Q: What is the target, and what is meant to bind it? Here are the starting sequences.

Target: MAAPNVSRALMITSVVVAAPDQVSADLAGEAVVLSLQTGKYYGLAQVAARIWELLKTPTRVAAIRDTIVQQFEVEPERCERDLLRFLHQLADQGLIEIRDGIDP

Binder: QLQLVESGGGLVQAGGSLRLSCTASGRTGDAGWFRQGPGKEREFVASISGSGGSTYYADSVKGRFTISRDNAKNTLYLQMNSLKSEDTAVYYCAKLVRKILGNLGFYEIIIAVWGKGTRVTVSS

Here is the predicted structure of the unmutated complex.
């Protein structure tokens, strides 16, 4: 595979995982993440912290949506929209990798 | 230009206590302590809101360390009890600013000012 092209679209079928070279600490339902590549620190509030925990292993976006819907009792369509937007924001900061996985 | 100067570091036996101070030349708002041990990356230790009403601790120090502040003196404190050899590090105070990056409470923690650091060595 040649040079990585820009990930086309982050889709509900995409597989996502936290990028390597990060250190995180949990803080009473929040998370602080240090990117070793950029030296920047990030904060993740309650819902975002839960999503971050799920991102520590390669995970389908749809599975994250289902988990958050159940745990926070939100409407699935709203959750999916907010989740995809949030994952794009993480990707913009280089905090996650987006994979087009076929493997179930 | 805000300046932060830490003091109170030193050599202490395991199980002992130290109190670090960070004197600021002006108001800091949100602030915190970080540390860097030998051969390790800098890590978050504790933070406190500008008013002092909210405090946060890394799991590794929770229950042993207490962050506090005296805003009349522009001073931040870190009381470190039950010290372990793993607490050996250079400790830095810092002024923190949060920059909102997106929905769901996603933000960057900007270290606007670093202190110069104070060394803590915990001997066994």
């Amino acid at each position: 595979m040649a040079a990585p092209n820009v990930s086309r679209a982050l889709m509900i079928t995409s597989v996502v995982v936290a990028a390597p070279d990060q250190v995180s600490a949990d803080l009473a339902g929040e998370a602080v993440v240090l990117s070793l590549q950029t030296g920047k620190y990030y904060g993740l509030a309650q819902v975002a912290a839960r999503i971050w925990e799920l991102l520590k292993t390669p995970t389908r976006v749809a599975a994250i949506r289902d988990t958050i819907v159940q745990q926070f009792e939100v409407e699935p369509e709203r959750c999916e929209r907010d989740l995809l937007r949030f994952l794009h924001q993480l990707a913009d900061q280089g905090l996650i990798e987006i994979r087009d996985g076929i493997d179930p | 230009q805000l300046q932060l100067v830490e003091s109170g570091g030193g050599l202490v036996q395991a199980g002992g206590s130290l109190r670090l101070s960070c004197t600021a030349s002006g108001r800091t708002g949100d602030a915190g302590w970080f540390r860097q041990g030998p051969g390790k990356e800098r890590e978050f230790v504790a933070s406190i809101s500008g008013s002092g009403g909210s405090t946060y601790y890394a799991d590794s120090v929770k229950g042993r360390f207490t962050i506090s502040r005296d805003n009349a003196k522009n001073t931040l404190y870190l009381q470190m009890n039950s010290l372990k050899s793993e607490d050996t590090a250079v400790y830095y105070c810092a002024k923190l600013v949060r920059k909102i990056l997106g929905n769901l409470g996603f933000y960057e923690i900007i270290i606007a000012v670093w202190g110069k650091g104070t060394r803590v060595t915990v001997s066994s």

A: The target is a bacterial protein annotated as thymidylate synthase, possibly a single domain. The binder is a 124-residue nanobody, numbered sequentially rather than by an antibody scheme. Every structure and binding effect discussed here is computed, not measured.

Q: Where is the site?

A: It spans strands and helices. Binder residues Y107 and I109 pair backbone to backbone with the target strand at G43 and Y41. Nearby, binder F106 nestles among the target's Y42, L44, F86, L90 and L95.

Q: Binder L104 touches target F86, and E108 lies against target K40 and Y42. Can the mutant with L104F and E108Y out-bind the start in the predictions?

A: No, it falls far short. It has no reliable placement on the target, and neither substitution can be blamed alone. The start remains the current lead.

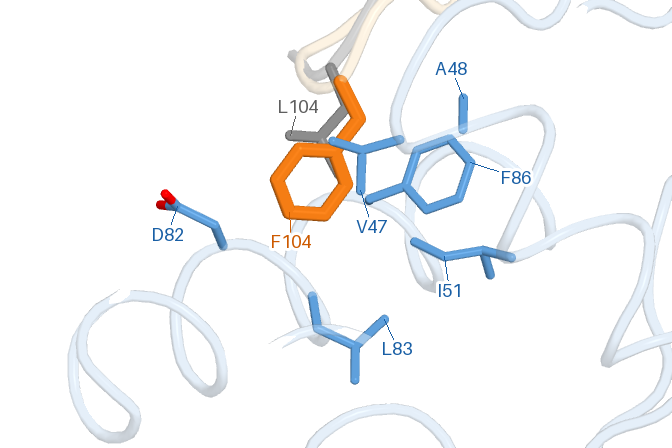
L104F near target V47, I51 and F86, with the old side chain gray, the new one orange and target residues blue. These views use one predicted model apiece and draw its polar contacts as dashes; the description keeps to bonds found in a majority of the models.

Q: Binder N103 hydrogen-bonds to target D82 and Q89 and touches R85. For predicted binding, is N103I an improvement or a regression?

A: Neither; it performs about on par and is not kept. Isoleucine rests against target D82, R85 and F86 and retains the backbone bond to Q89. Added packing may offset the lost side-chain hydrogen bonds.

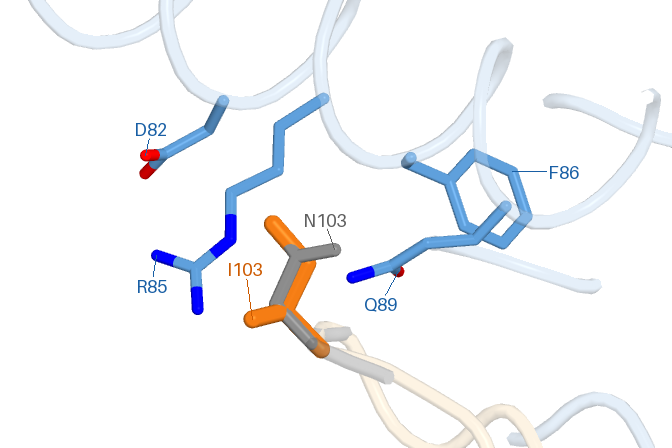
N103I beside target D82, R85, F86 and Q89.

Q: Binder Y107 pairs with target G43, while A112 has no steady contact. Do Y107H and A112P bring about stronger predicted binding?

A: Yes, stronger binding is expected, and this mutant becomes the current lead. Histidine keeps the pairing and adds a side-chain hydrogen bond to G43's backbone. P112 stays off the target but may stiffen the loop, so either substitution could be responsible. The gain comes although binder G105 loses its bond to target A45, and E108 its contact with target Y42.

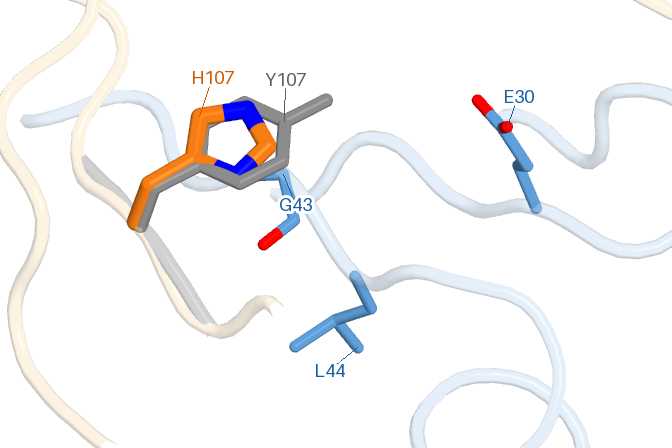
Y107H with target E30, G43 and L44.

Q: Binder G105 now only grazes target G43 and A45, and E108 touches target K40. How does predicted affinity change with G105S and E108Y?

A: It falls sharply, and no dependable binding arrangement emerges. Either larger side chain might disturb the loop, but their effects cannot be separated.

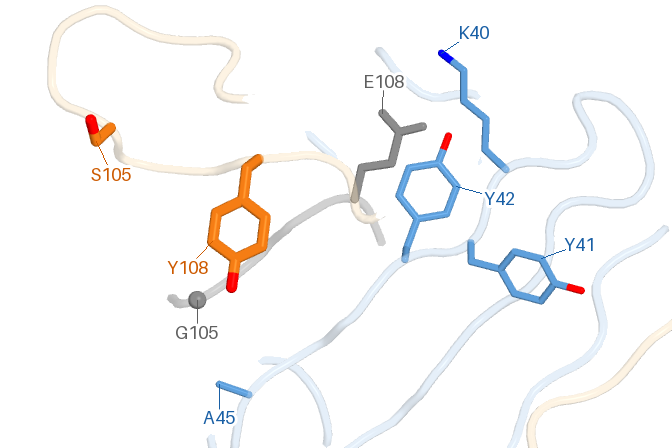
G105S and E108Y laid onto the earlier pose, near target K40, Y42 and A45.

Q: Binder L101 contacts target Y42 and Q93, and L104 contacts target F86. Suppose I claim that L101Q with L104F makes a better predicted binder. Agree or disagree?

A: Disagree; it is predicted to bind worse. F104 reaches target V47, A48, I51, D82, L83 and F86, bonding to A48's backbone. But Q101 merely brushes target Q89, and binder N103 loses contacts along that helix. Those losses may outweigh the ring's wider reach.

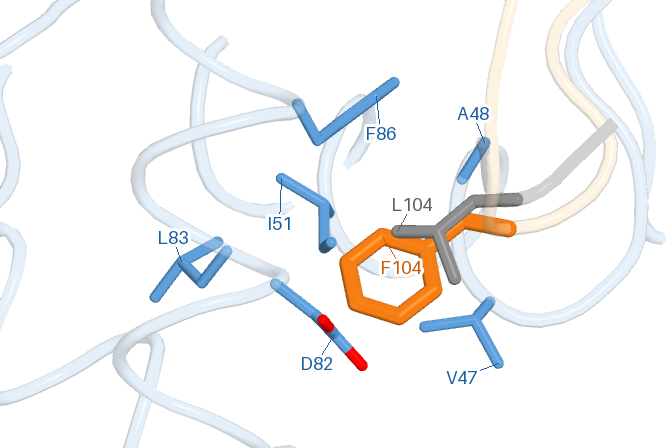
L104F among target V47, A48, I51, D82, L83 and F86.

Q: What about L104V alone, again opposite target F86? Can it out-bind the current lead?

A: No, its predicted binding falls far short. Valine makes no lasting target contact, and binder N103 loses its contact with target R85 and backbone bond to Q89. A shorter side chain, branched close to the backbone, probably cannot reach the surface leucine covers.

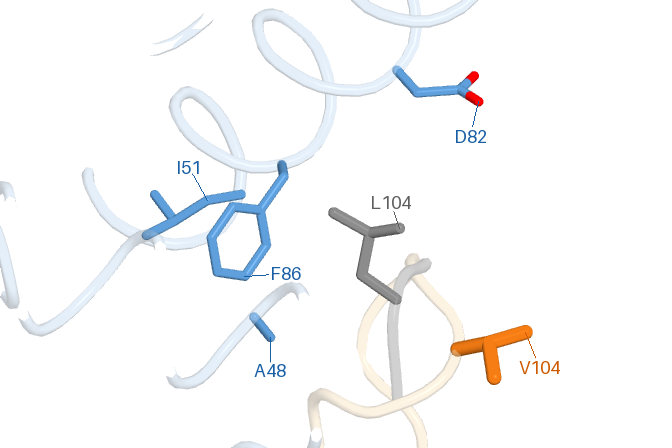
L104V with target A48, I51, D82 and F86.

Q: Binder G102 just skims target Q89. Is G102S an improvement or a regression in modelled binding?

A: An improvement, and it joins the current lead. Serine itself hardly touches target F86 and Q89. However, binder L101 gains a backbone hydrogen bond to target Q89, L104 gains one to target V47, and E41 meets target V23, while binder N103 loses several contacts. The benefit may come from resettling the loop.

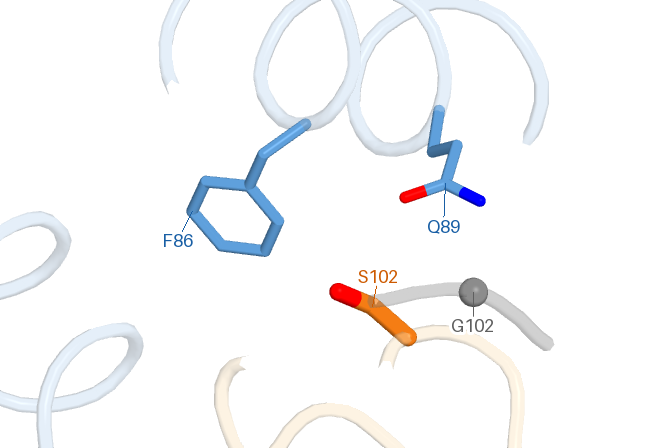
G102S near target F86 and Q89.

Q: Binder H107 pairs with target G43, and I111 leans on target Y41. Do H107F and I111E strengthen predicted binding?

A: No, it weakens greatly. F107 preserves the pairing, but E111 leaves Y41. The nanobody's framework contacts also shift, with its F44 moving from target L27 to Y41. Putting a charge at a hydrophobic contact is a plausible cause, though H107F may contribute.

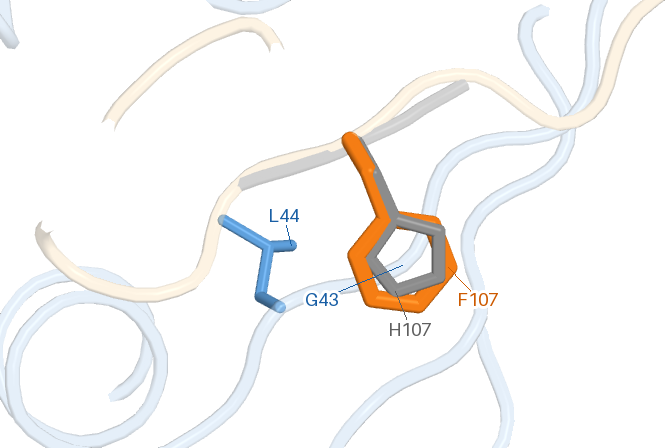
H107F beside target G43 and L44.

Q: Binder R98 has no stable contact with the target. Describe the change in predicted affinity from R98I.

A: It rises, so R98I is carried forward. Isoleucine makes no steady target contact either, and binder L101 loses touch with target Q93. The contacts do not explain this gain.

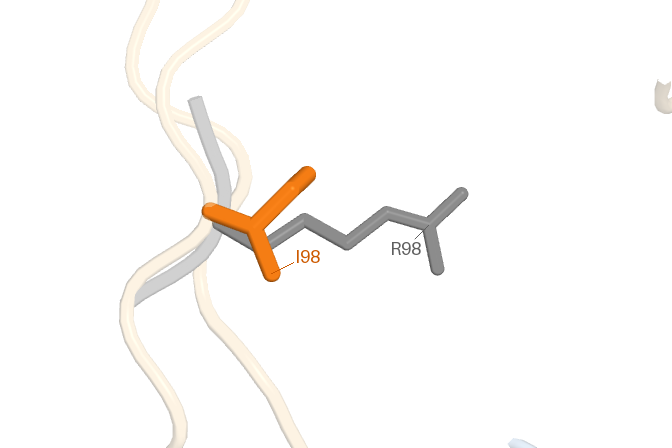
R98I, with no target residue close enough to draw.

Q: In the current lead, G105 forms a backbone hydrogen bond with target A45. Would you agree that G105A makes a better binder?

A: I disagree; it is predicted to bind far worse. Alanine keeps that bond and touches target A45 and Q46, but binder L104 loses its backbone bond to target V47. Even a methyl group may push this stretch of loop out of position.

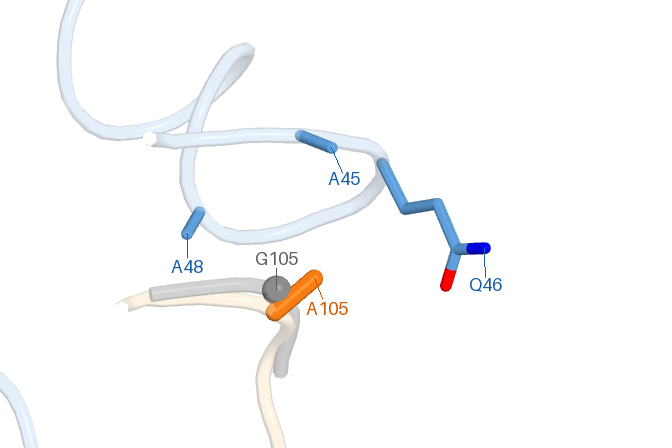
G105A with target A45, Q46 and A48.

Q: Binder L101 touches target Y42 and bonds to Q89. Binder L104 touches target V47 and F86 and bonds to the V47 and A48 backbones. Can L101H with L104T out-bind the current lead?

A: No, the prediction puts it far behind, without a trustworthy pose. Swapping both leucines for more polar residues probably sacrifices hydrophobic packing, though each one's share is unknown.

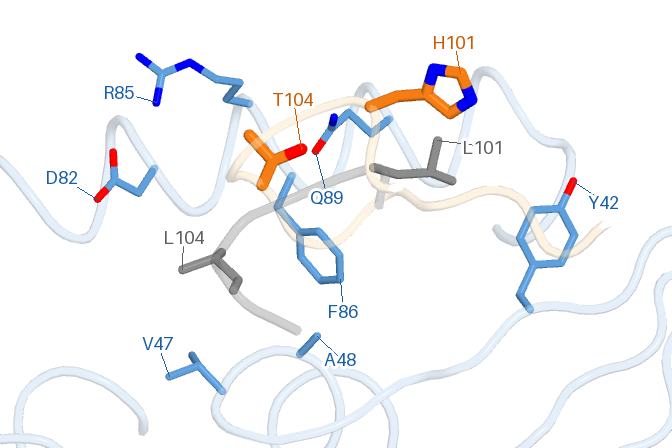
L101H and L104T laid onto the earlier pose, near target Y42, V47, F86 and Q89.

Q: Binder E108 now rests on target Y42. Is E108L an improvement or a regression in computed binding?

A: A large regression. The binder's position becomes uncertain, leaving no new contacts to interpret. Glutamate's negative charge may suit the nearby target K40, although no salt bridge is modelled.

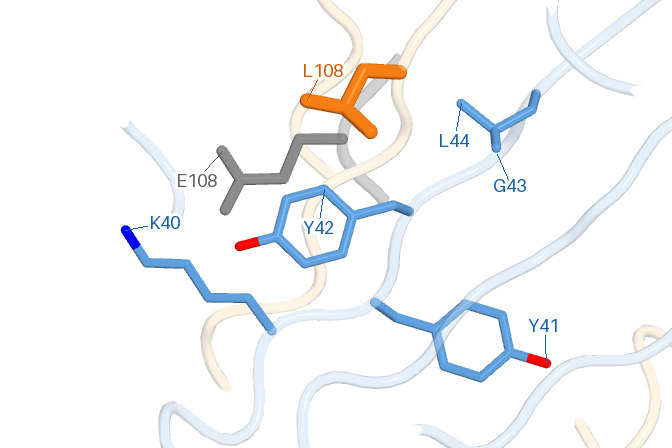
E108L beside target K40, Y41, Y42 and G43.

Q: Binder L104 sits against target V47 and F86, and F106 against target Y42, L44, F86, L90, Q93 and L95. Do L104F and F106R bring stronger predicted binding?

A: No, it weakens drastically, and no convincing complex forms. Burying arginine's charge in a largely hydrophobic pocket is likely costly, but this pair does not isolate that effect.

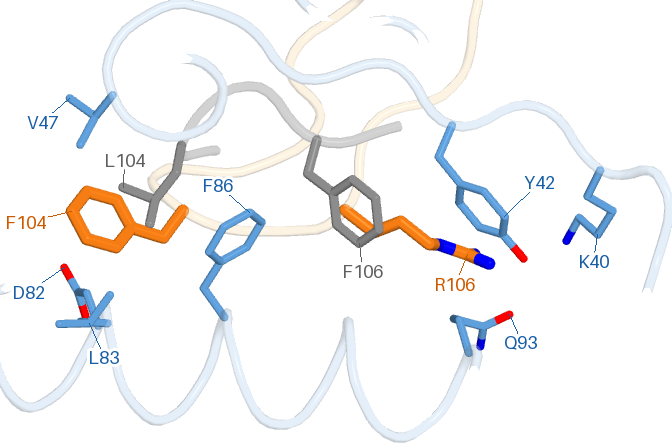
L104F and F106R with target Y42, V47, F86 and Q93.

Q: Returning to binder E108 and its contact with target Y42, what does E108T do to predicted affinity?

A: It falls steeply. Threonine still touches Y42, while binder D59 loses contact with target L27. That hardly explains so large a drop. As with leucine, the missing charge or reach may matter.

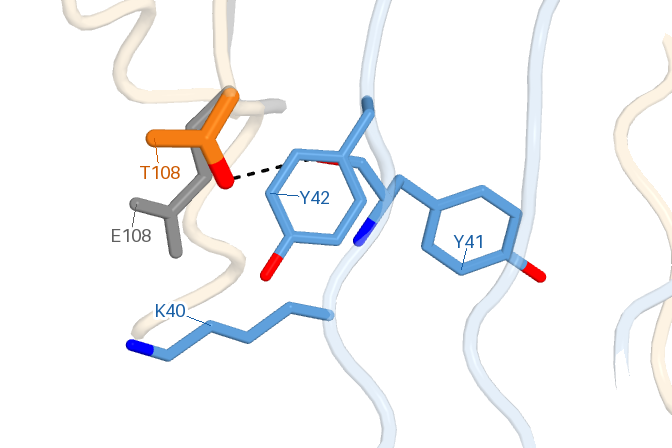
E108T near target K40, Y41 and Y42.

Q: Binder I109 lies against target V32, Y41 and Y42, pairing with Y41's backbone. My claim is that I109D binds better. Agree or disagree?

A: Disagree; it is expected to bind much worse, and its placement is unresolved. A short, charged aspartate probably suits neither that hydrophobic surface nor the strand pairing.

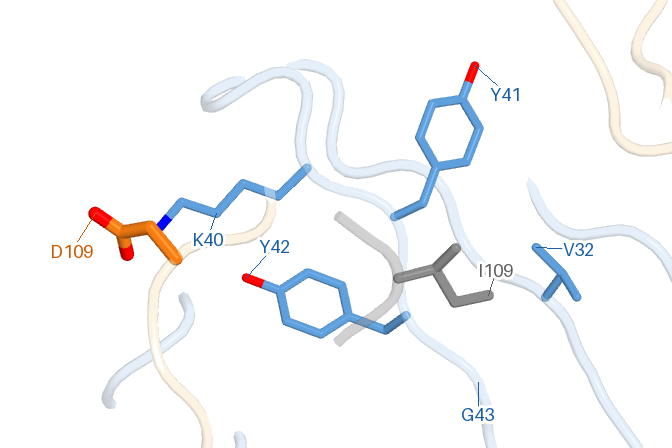
I109D laid onto the earlier pose, beside target V32, Y41 and Y42.

Q: Binder L101 engages target Y42 and Q89, and G105 bonds to target A45. Can the mutant with L101S and G105F out-bind the current lead?

A: No, it is predicted to fall far short, with no well-defined pose. Serine may give up leucine's packing, while phenylalanine may crowd the space that glycine fits.

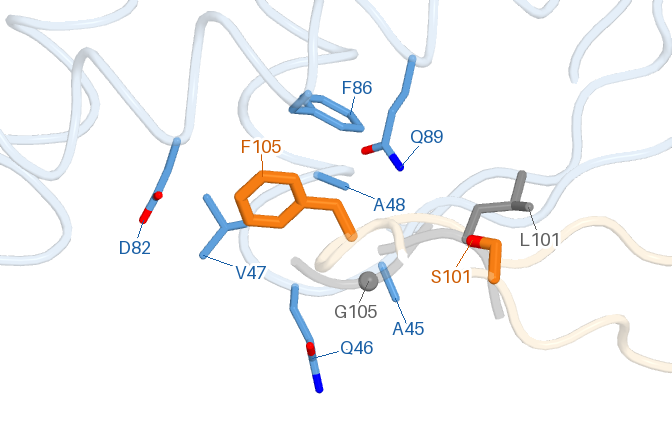
L101S and G105F laid onto the earlier pose, near target A45, Q46, F86 and Q89.

Q: Binder F106 fills the pocket by target Y42 and L90, and I109 pairs with target Y41. Are F106P and I109P together an improvement or a regression in predicted binding?

A: A severe regression, with no credible bound arrangement. Proline lacks a backbone NH and fits poorly in strands, so the pair probably disrupts strand pairing as well as removing the pocket's aromatic ring.

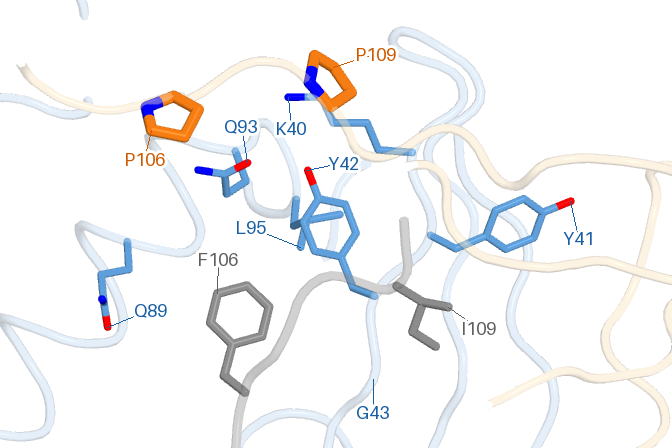
F106P and I109P laid onto the earlier pose, with target Y41, Y42, Q93 and L95.

Q: Binder G105 holds target A45 through its backbone. Does G105Y produce stronger predicted binding?

A: No, it weakens greatly. Tyrosine keeps the bond and contacts target A45 and Q46, and binder S102 gains a hydrogen bond to target Q89. But binder L104 loses its bond to target V47, just as with alanine. This suggests the loop needs glycine's small size or backbone freedom.

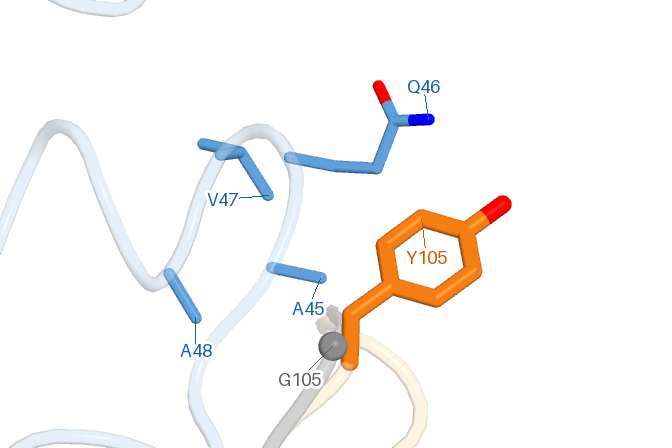
G105Y beside target A45, Q46, V47 and A48.

Q: Which design is best overall?

A: The one carrying R98I, G102S, Y107H and A112P. It is predicted to bind far better than the start, with a confidently modelled interface.

Its sequence is: QLQLVESGGGLVQAGGSLRLSCTASGRTGDAGWFRQGPGKEREFVASISGSGGSTYYADSVKGRFTISRDNAKNTLYLQMNSLKSEDTAVYYCAKLVIKILSNLGFHEIIIPVWGKGTRVTVSS

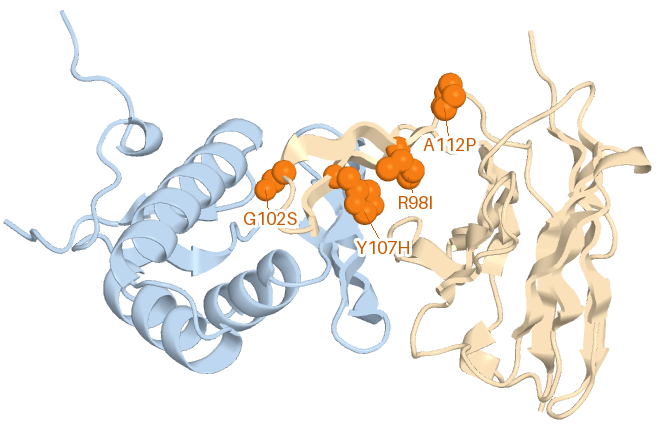
The whole final complex, with the target pale blue, the binder pale orange and side chains that differ from the start as orange spheres.

Q: What does this target want from a binder?

A: The predictions favor a loop whose backbone bonds to the target's Y41, G43, A45, V47 and A48, supported by hydrophobic side chains. On the binder, that means leucine at 104, glycine at 105 and isoleucine at 109, along with glutamate at 108. They also favor keeping L101, the aromatic F106 and I111, though that evidence comes from paired substitutions. The binder's framework adds F34 against target Y41, and F44 against target L27 and V32.

The predicted gains lie around those anchors: isoleucine at binder position 98, serine at 102, and histidine at 107 together with proline at 112. Position 103 accepts either asparagine or isoleucine.

The predictions argue against any side chain at 105, shortening 104, replacing E108, or putting charge or proline at the hydrophobic anchors. They favor preserving the loop's fit over simply adding contacts.